The target is a bacterial PIN domain-containing protein.

Target sequence: MRLLLDTHVLLWVRIDSPQLPVAFREAIADPDNIKLVSSITLAEVAVKRAVGKLRAPDDFAAGLESIGLDHLAFDHRHARTLDRLPLLHRDPFDRMLVAQAISEDVPFLTVDQHCLAYDVRTL

Starting antibody Fv, with heavy (HC) and light (LC) chains each numbered sequentially: VH: EVQLVQSGAEVKKPGSSVKVSCKASGGTSNIYGISWVRQAPGQGLEWMGGIIPTYGTANYAQKFQGRVTITADESTSTAYMELSSLRSEDTAVYYCARRVYNKDFEHFYLDSWGQGTLVTVSS VL: NFMLTQPHSVSESPGKTVTISCTRSSGNIGIRNVYWYQQRPGSAPTTVIYRTNLRPSGVPDRFSGSIDSSSNSASLTISGLKTEDEADYYCQSTGGVDQVKVFGGGTKLTVL

Computed backbone of the complex, before any changes:
């Protein structure tokens, strides 16, 4: 099954954080699952590091494939979905990720109640 | 426990409007939504729309787009549904329901429903 | 954009088990959340299942929810059936993009 990781879930995977829910850790560790990281997540981290709102390793974006994570580009279809997405949450990065999960018809691994205000599947 | 108390039954003429109120008692620190669901006599449930009061943004079923306006007043913990251009087929019981976040399961659900408001459209 | 189809009625004896199906016409139900509501005559609905298989506080554990991906359906199962379970039951799911909520047609459960 294809899974889309939100930004915090990816950060928790990269630093092996105990904050990562057990169910998410198990799903990410499962070799039958395809674990997707959005280009929007990479942009969010870059933006938030630049303004001091997030700590992440300097090589955060590097080597994702070597740790079993696949890239998902944000494309025109995702942008069209975002345009139709109701304004239930105001954070543009979160809304773009939700739009991708809906467009790709995949579970969105998040614990953020603002993202979950959209009726998206997690696990 | 949250209780949702709705305004009383109304009799309306075709072409007029009705505004039903839904007052919540009992609070939550989490983000919540108010959904409006109607049920015509002898029929099933039909979702009309909903609002997240903190954001003030409503989402509507396409069938009601242009005829329904859903609003909320956080200071009084009251949501409103106004349906215009009433027709006889709009005769129904109108329910509000509160959509609340459960932290333990990290998911939203309808945790309480109002008692219903009968709106009768007749000449 | 999609429909949820339920049987119009089901019946079963007290103490037995009943299963109510909910079939989604398009889109994969296995990657959607499914909700179940109980409505007794003359009363407002109440939530008995959310997020496909979770129970709100106060709902007995004899109520359970499941998914069958092969038939693109969800099911509500009520074991140890009691006369108080006699009600209408509605499934509900959400459209992806527009976040519009869609109810099934409802199932009348009779406990004989």
């Amino acid at each position: 099954m294809r899974l889309l990781l939100d930004t915090h879930v990816l950060l928790w995977v990269r630093i092996d954080s105990p904050q990562l829910p057990v169910a998410f850790r198990e799903a990410i560790a499962d070799p039958d699952n395809i674990k997707l990281v959005s280009s929007i997540t990479l942009a969010e981290v870059a933006v938030k590091r630049a303004v001091g709102k997030l700590r992440a390793p300097d090589d955060f974006a590097a080597g994702l494939e070597s740790i079993g994570l696949d890239h998902l580009a944000f494309d025109h279809r995702h942008a069209r979905t975002l345009d139709r997405l109701p304004l239930l949450h105001r954070d543009p990065f979160d809304r773009m990720l939700v739009a991708q999960a809906i467009s790709e018809d995949v579970p969105f691994l998040t614990v953020d109640q603002h993202c979950l205000a959209y009726d998206v599947r997690t696990l | 426990e949250v209780q949702l108390v709705q305004s009383g039954a109304e009799v309306k003429k075709p072409g007029s409007s009705v505004k039903v109120s839904c007052k919540a008692s009992g609070g939550t620190s989490n983000i919540y939504g108010i959904s409006w669901v109607r049920q015509a006599p002898g029929q099933g449930l039909e979702w009309m729309g909903g609002i997240i009061p903190t954001y003030g943004t409503a989402n509507y079923a396409q069938k009601f787009q242009g005829r329904v306006t859903i609003t909320a007043d956080e200071s009084t913990s009251t949501a409103y549904m106004e349906l215009s251009s009433l027709r006889s087929e709009d005769t129904a019981v109108y329910y509000c329901a509160r959509r609340v976040y459960n932290k333990d399961f990290e998911h939203f659900y309808l945790d309480s429903w109002g008692q219903g408001t009968l709106v009768t459209v007749s000449s | 954009n999609f429909m949820l189809t339920q049987p119009h009625s089901v019946s079963e004896s007290p103490g037995k088990t009943v299963t109510i199906s909910c079939t989604r016409s398009s889109g994969n139900i296995g990657i959607r959340n499914v909700y179940w509501y109980q409505q007794r005559p003359g009363s407002a609905p109440t939530t008995v299942i959310y997020r496909t298989n979770l129970r709100p506080s106060g709902v007995p554990d004899r109520f359970s929810g499941s998914i069958d991906s092969s038939s693109n359906s969800a099911s509500l199962t009520i074991s140890g059936l009691k006369t108080e379970d006699e009600a209408d039951y509605y499934c509900q799911s959400t459209g992806g993009v527009d976040q519009v909520k869609v109810f099934g047609g409802g199932t009348k459960l009779t406990v004989l």

All structures and binding effects here are computed predictions that have not been tested by experiment.

## Round 1: HC 101 and 106

Is there any binding benefit from HC p.Tyr101Phe with HC p.Glu106Leu?

Result: Yes, a predicted benefit, and both mutations are kept. HC Phe101 gives up tyrosine's hydrogen bond to the target's Val111 backbone but still rests against target Gln113 and Leu116. HC Leu106 lies against Val111, as the glutamate did. Less polar side chains may suit this largely hydrophobic patch, though neither mutation can be credited alone.

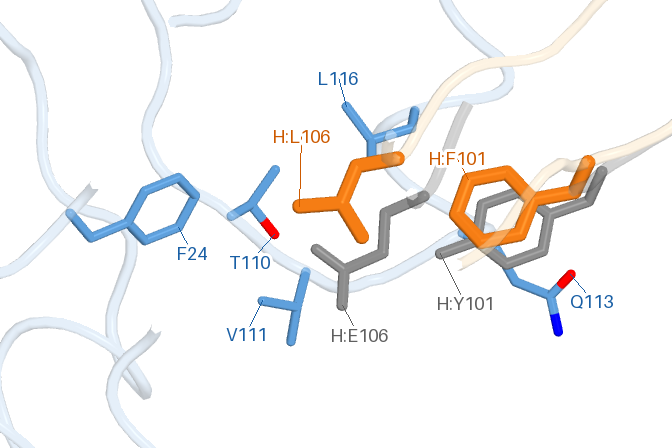
HC p.Tyr101Phe and p.Glu106Leu, with old side chains in gray, new ones in orange, and target residues including Val111, Gln113 and Leu116 in blue. Here and below, any dashes link polar atoms that lie close in one sampled model; the text goes by what most predictions agree on, which may be fewer bonds.

## Round 2: LC 31

Does LC p.Ile31Ser improve binding to the target?

Result: Yes, a predicted improvement, and it carries forward. The isoleucine pressed against target Asp105 and Arg121, whereas serine hydrogen-bonds to Asp105. A small hydroxyl group is probably a better neighbor for these charged residues than a hydrocarbon.

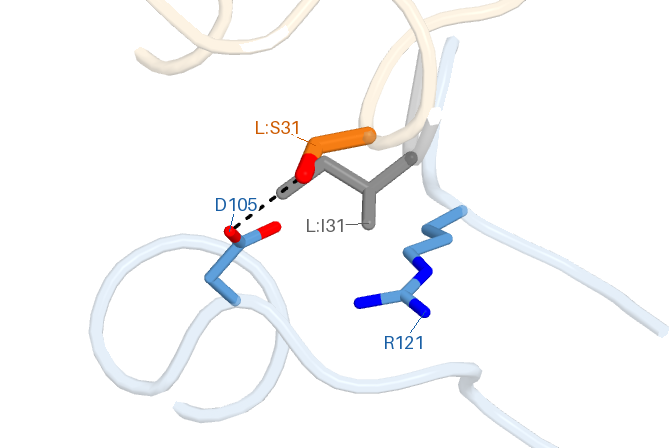
LC p.Ile31Ser beside target Asp105 and Arg121.

## Round 3: HC 58 and 105, LC 30

Should I prioritize a binder with HC p.Ala58Thr, HC p.Phe105Tyr and LC p.Gly30Glu?

Result: Yes, predicted binding rises, and all three stay. HC Thr58 only grazes target Leu87 and Leu88, HC Tyr105 has no lasting contact, and LC 30 still just brushes target Arg121. HC Ile52 takes over from HC Tyr55 against Leu88, and HC Thr57 loses its hydrogen bond to the Leu87 backbone. These shifts don't clearly explain the gain.

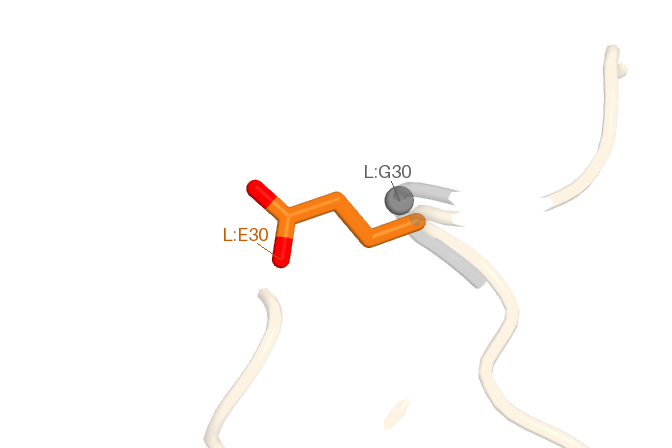
LC p.Gly30Glu, with no target residue near enough to show.

## Round 4: HC 108, LC 54

Does binding benefit from HC p.Phe108Tyr plus LC p.Leu54Ile?

Result: No predicted benefit or harm, so the pair is set aside. HC Tyr108 keeps the ring's contacts with target Gln113, Leu116 and Ala117 and adds a hydrogen bond to the Gln113 backbone, while HC Ile31 slips off Gln113. LC 54 stays clear of the target either way.

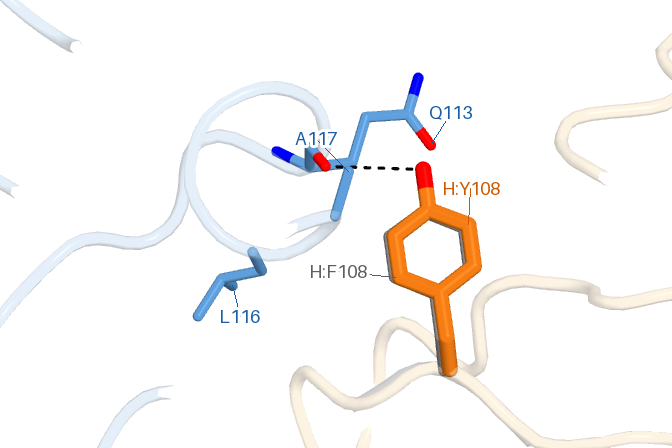
HC p.Phe108Tyr with target Gln113, Leu116 and Ala117.

## Round 5: HC 55 and 57, LC 33

Is the variant with HC p.Tyr55Ile, HC p.Thr57Asn and LC p.Asn33Lys an improvement?

Result: No, a large predicted regression. HC Ile55 retains a backbone hydrogen bond with target Arg90 but loses tyrosine's hold on target His89 and His114. HC Asn57 engages target Leu87 but lets go of Leu88. LC Lys33 forfeits asparagine's hydrogen bonds to target Asp119 and the Val120 backbone, and LC Tyr35 also stops bonding to Asp119. Either chain could be responsible.

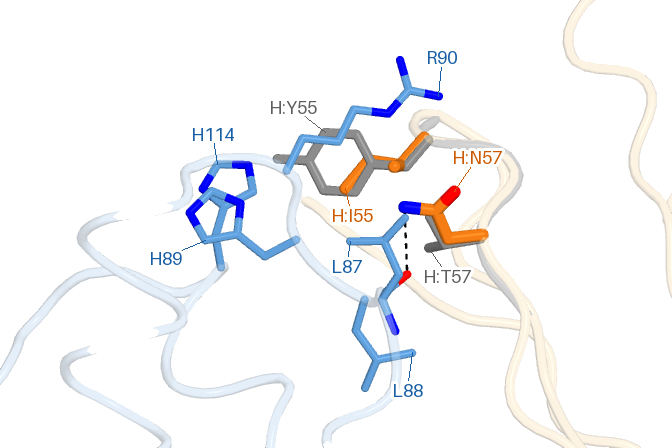
HC p.Tyr55Ile and p.Thr57Asn with target Leu87, Leu88, His89, Arg90 and His114.

## Round 6: HC 52, LC 31 and 51

Should I prioritize HC p.Ile52Arg with LC p.Ser31Leu and LC p.Arg51Lys?

Result: No, predicted binding falls steeply. HC Arg52 trades hydrophobic contact with target Leu88 for a hydrogen bond to its backbone and reaches target Ala117. LC Leu31 leans on target Arg121 but cannot make serine's bond to target Asp105. LC 51 remains peripheral. The mutations at HC 52 and LC 31 seem the likelier causes.

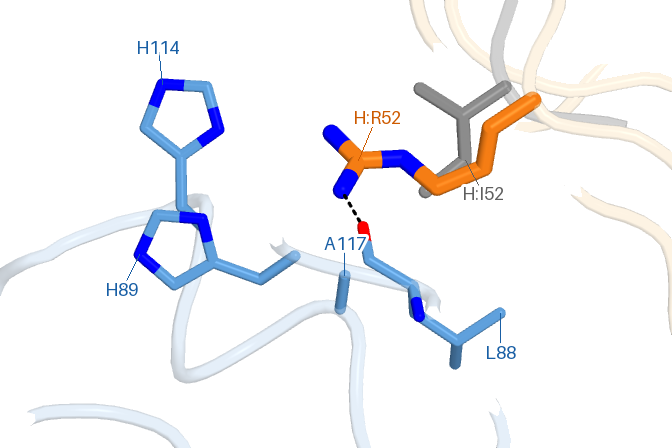
HC p.Ile52Arg among target Leu88, His89, His114 and Ala117.

## Round 7: LC 33 and 99

Any binding benefit from LC p.Asn33Arg and LC p.Gln99Glu?

Result: None, the pair is a major predicted liability. The variant cannot be placed reliably on the target, so its contacts are unknown. In the best design so far, LC Asn33 hydrogen-bonds to target Asp119 and LC Gln99 to that residue's backbone. Arginine may be too long here, and glutamate would bring a negative charge next to another.

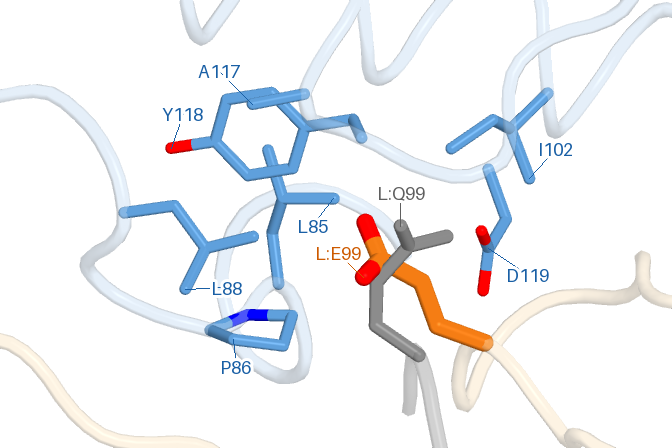
LC p.Gln99Glu with target residues including Pro86, Tyr118 and Asp119.

## Round 8: LC 35 and 101

Do LC p.Tyr35Asn and LC p.Lys101Glu improve binding?

Result: No, modelled binding is far worse. LC Asn35 loses tyrosine's hydrogen bond to target Asp119, probably for lack of reach. The antibody also shifts, bringing LC Arg24 into a salt bridge with Asp119 and taking HC Asn59 off target Pro86. LC 101 has no stable contact before or after, but its charge reversal may contribute.

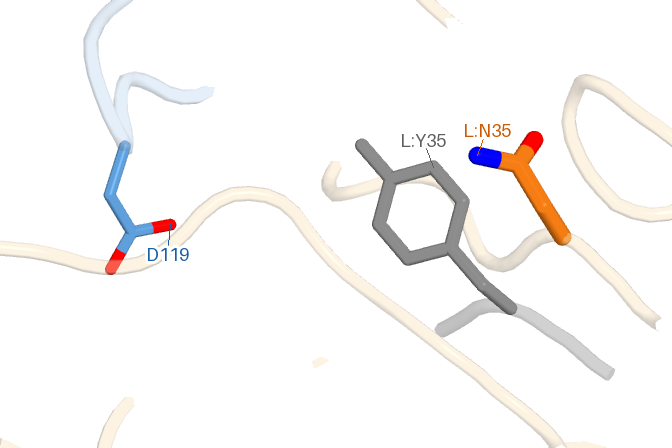
LC p.Tyr35Asn and target Asp119.

## Round 9: HC 99 and 108, LC 97

Is a binder with HC p.Arg99Phe, HC p.Phe108Ser and LC p.Val97Asn worth prioritizing?

Result: No, predicted binding drops sharply. No dependable bound structure emerges, leaving only the old contacts as a guide. HC Arg99 bonded to the target's Ala117 backbone, HC Phe108 covered target Gln113, Leu116 and Ala117, and LC Val97 sat against target Thr81, Arg84 and Ile102. Making the latter two positions polar plausibly sacrifices useful packing.

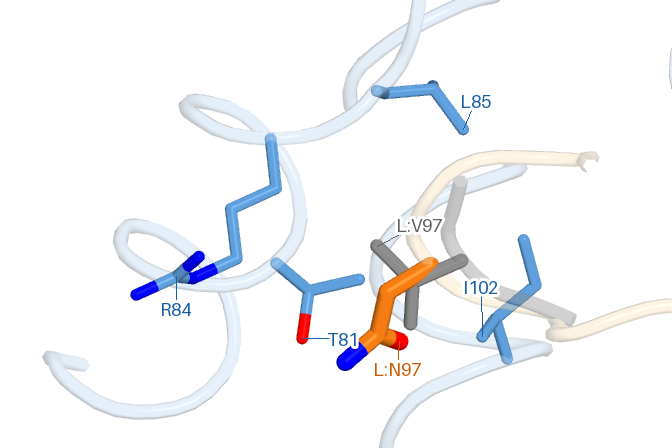
LC p.Val97Asn with target Thr81, Arg84, Leu85 and Ile102.

## Round 10: LC 97

Is there any benefit from LC p.Val97Ile?

Result: No benefit and no harm are predicted, so valine stays. Isoleucine still meets target Thr81 and Arg84 but no longer Ile102. The site appears to accommodate the extra carbon without rewarding it.

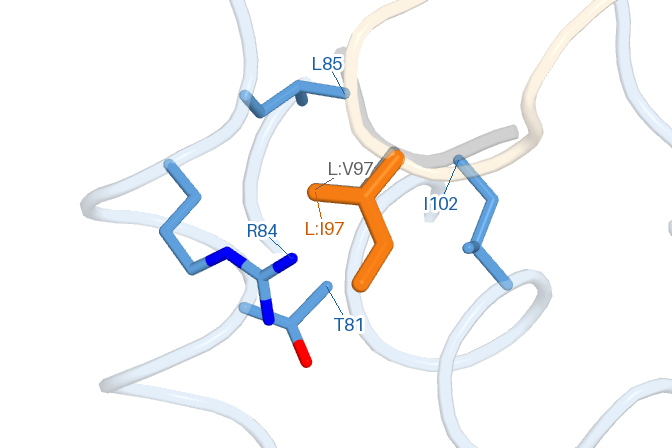
LC p.Val97Ile beside target Thr81, Arg84, Leu85 and Ile102.

## Round 11: HC 53, 103 and 110, LC 54

Does combining HC p.Pro53Ala, HC p.Lys103Arg, HC p.Leu110Phe and LC p.Leu54Ile improve binding?

Result: Yes, a predicted improvement, and this becomes the best design so far. None of these positions consistently touches the target, before or after. Elsewhere, HC Tyr55 gains contact with target Leu88 and Arg90, and HC Thr57 regains its bond to the target's Leu87 backbone, while some packing against target His114, Ala117 and Asp119 is lost. An indirect effect on loop shape is possible.

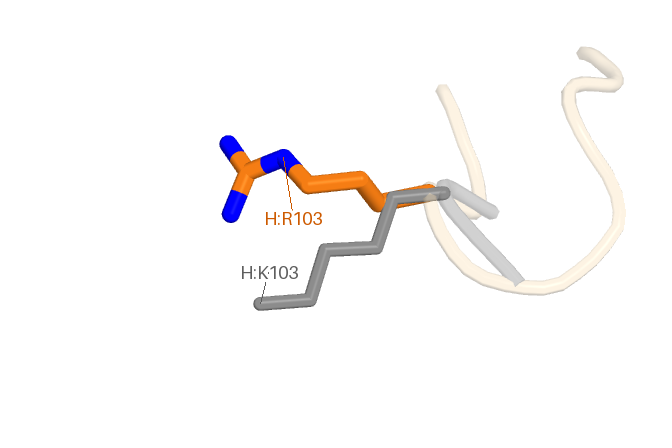
HC p.Lys103Arg, with no target residue close enough to appear.

## Round 12: HC 104 and 108

Should I prioritize HC p.Asp104Glu with HC p.Phe108Tyr?

Result: No particular reason; predicted binding is about the same, and neither is kept. HC 104 remains outside the interface. HC Tyr108 again bonds to the target's Gln113 backbone, but HC Tyr55 loses its bond to target His114 and HC Leu106 parts from target Phe24.

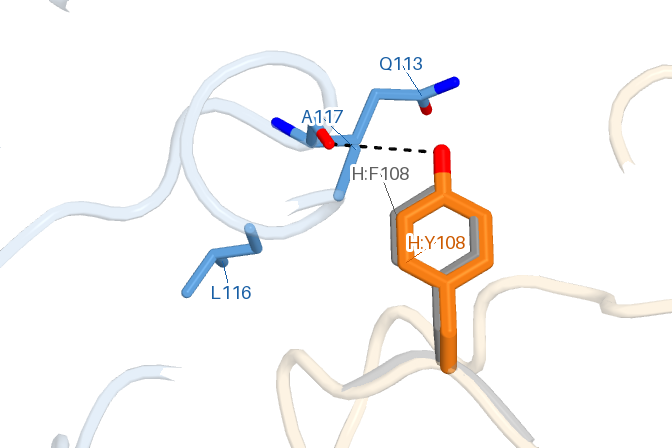
HC p.Phe108Tyr near target Gln113, Leu116 and Ala117.

## Round 13: HC 99, LC 35

Does binding gain anything from HC p.Arg99Ile and LC p.Tyr35Lys?

Result: Nothing, they are a predicted liability. HC Ile99 drops the bond to the target's Ala117 backbone. LC Lys35 only skims target Asp119, where tyrosine both packed and hydrogen-bonded, and LC Asn33 loses its bond to the target's Val120 backbone. An opposite charge seems a poor substitute for a well-placed tyrosine, though the two mutations are not separated here.

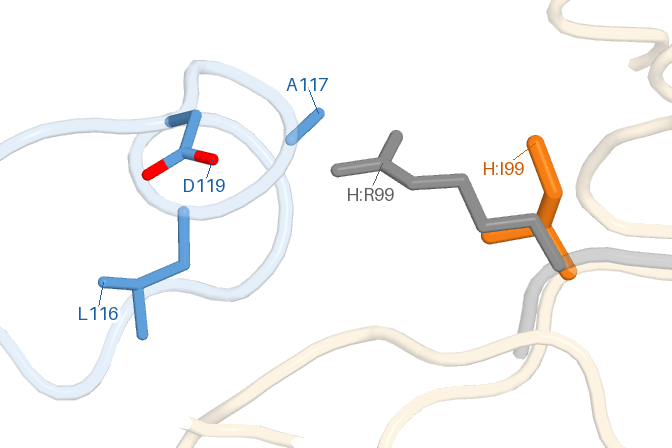
HC p.Arg99Ile with target Leu116, Ala117 and Asp119.

## Round 14: HC 108

Is HC p.Phe108Tyr an improvement on its own?

Result: No, modelled binding is neither better nor worse, and phenylalanine remains. The bond to the target's Gln113 backbone returns, as do the losses at target His114 and Phe24 seen in round 12. The ring apparently does the useful work, with no net gain from the hydroxyl.

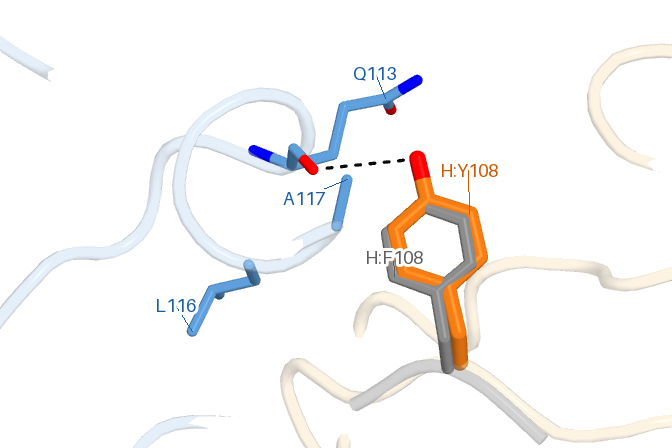
HC p.Phe108Tyr alongside target Gln113, Leu116 and Ala117.

## Round 15: HC 99

Does HC p.Arg99Tyr deserve priority when I choose binders to make?

Result: Not especially; predicted binding is essentially unchanged, so arginine stays. Tyrosine loses the hydrogen bond to the target's Ala117 backbone and forms nothing lasting in its place. That bond therefore looks dispensable, which points toward LC p.Tyr35Lys in round 13 without clearing HC p.Arg99Ile.

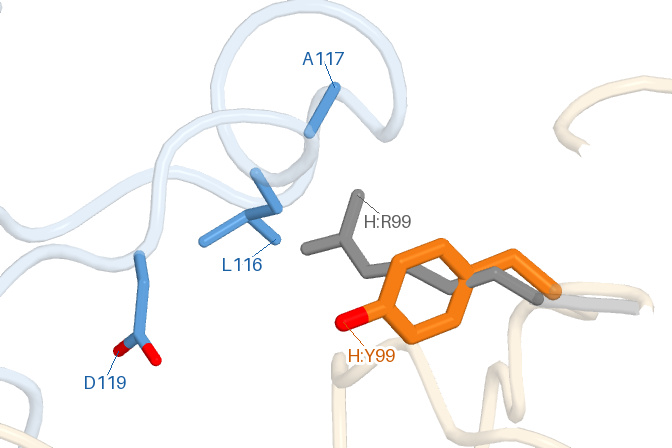
HC p.Arg99Tyr with target Leu116, Ala117 and Asp119.

## Round 16: HC 57 and 101, LC 94 and 97

Any benefit from HC p.Thr57Ala, HC p.Phe101Tyr, LC p.Thr94Arg and LC p.Val97Lys together?

Result: None, they are a severe predicted liability. The bound arrangement is too uncertain to read. Previously, HC Thr57 held target Leu87, HC Phe101 met target Gln113 and Leu116, LC Thr94 bonded to target Asp119, and LC Val97 touched target Thr81 and Arg84. The new arginine might crowd Asp119 and the lysine might repel Arg84, but no single cause is established.

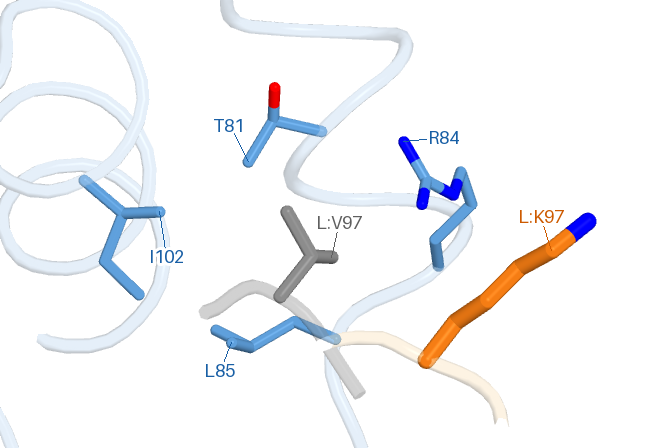
LC p.Val97Lys, overlaid on the earlier design's pose, with target Thr81, Arg84, Leu85 and Ile102.

## Round 17: HC 30, LC 33

Does the variant with HC p.Asn30Thr and LC p.Asn33Arg bind better?

Result: No, a predicted regression. HC Thr30 gains only a glancing contact with target Gln113. LC Arg33 loses the bonds to target Asp119 and the Val120 backbone, and the bond from LC Tyr35 to Asp119 goes too. This echoes lysine in round 5, suggesting that long, positive side chains disrupt the network.

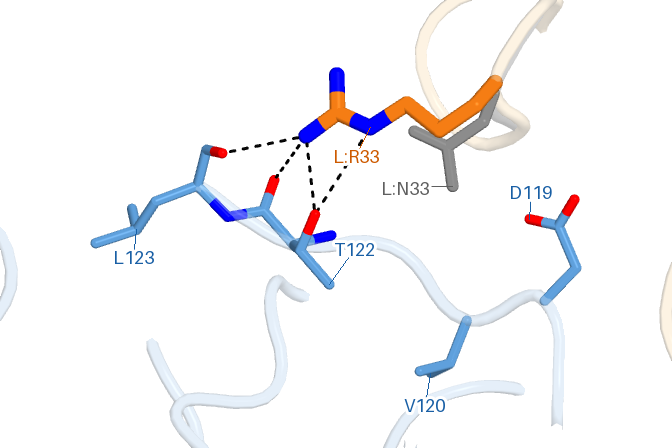
LC p.Asn33Arg with target Asp119, Val120, Thr122 and Leu123.

## What this target wants

The best design overall comes from round 11 and is predicted to bind far better than the start, with a confidently modelled interface. It combines the mutations of rounds 1, 2, 3 and 11.

Final design: VH: EVQLVQSGAEVKKPGSSVKVSCKASGGTSNIYGISWVRQAPGQGLEWMGGIIATYGTTNYAQKFQGRVTITADESTSTAYMELSSLRSEDTAVYYCARRVFNRDYLHFYFDSWGQGTLVTVSS VL: NFMLTQPHSVSESPGKTVTISCTRSSGNIESRNVYWYQQRPGSAPTTVIYRTNIRPSGVPDRFSGSIDSSSNSASLTISGLKTEDEADYYCQSTGGVDQVKVFGGGTKLTVL

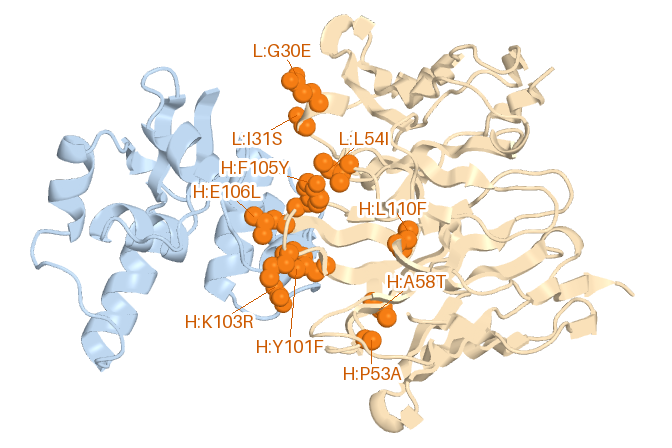
The final complex, with the target in pale blue, the binder in pale orange and side chains that differ from the start as orange spheres.

On the light chain, the predictions favor neutral hydrogen-bond donors facing the target's aspartates. LC Asn33, Tyr35, Thr94 and Gln99 surround target Asp119, and every variant that alters one of them fares worse, although always alongside other mutations. LC Ser31, facing target Asp105, is the only gain traced to a single mutation.

Elsewhere they favor aromatic and hydrophobic packing: HC Phe101 and Phe108 against target Gln113 and Leu116, HC Leu106 against target Phe24 and Val111, and valine or isoleucine at LC 97 beside target Thr81 and Arg84. Along the target loop from Pro86 to Arg90, the preferred design keeps the hydrophobic HC Ile52, the aromatic HC Tyr55 and the small, polar HC Thr57 and Asn59.

Tyrosine is tolerated at HC 99 or HC 108 but brings no predicted gain. The predictions argue against putting charged side chains around Asp119, even positive ones that look complementary, and against combinations that swap the hydrophobic packing residues for small polar or charged ones.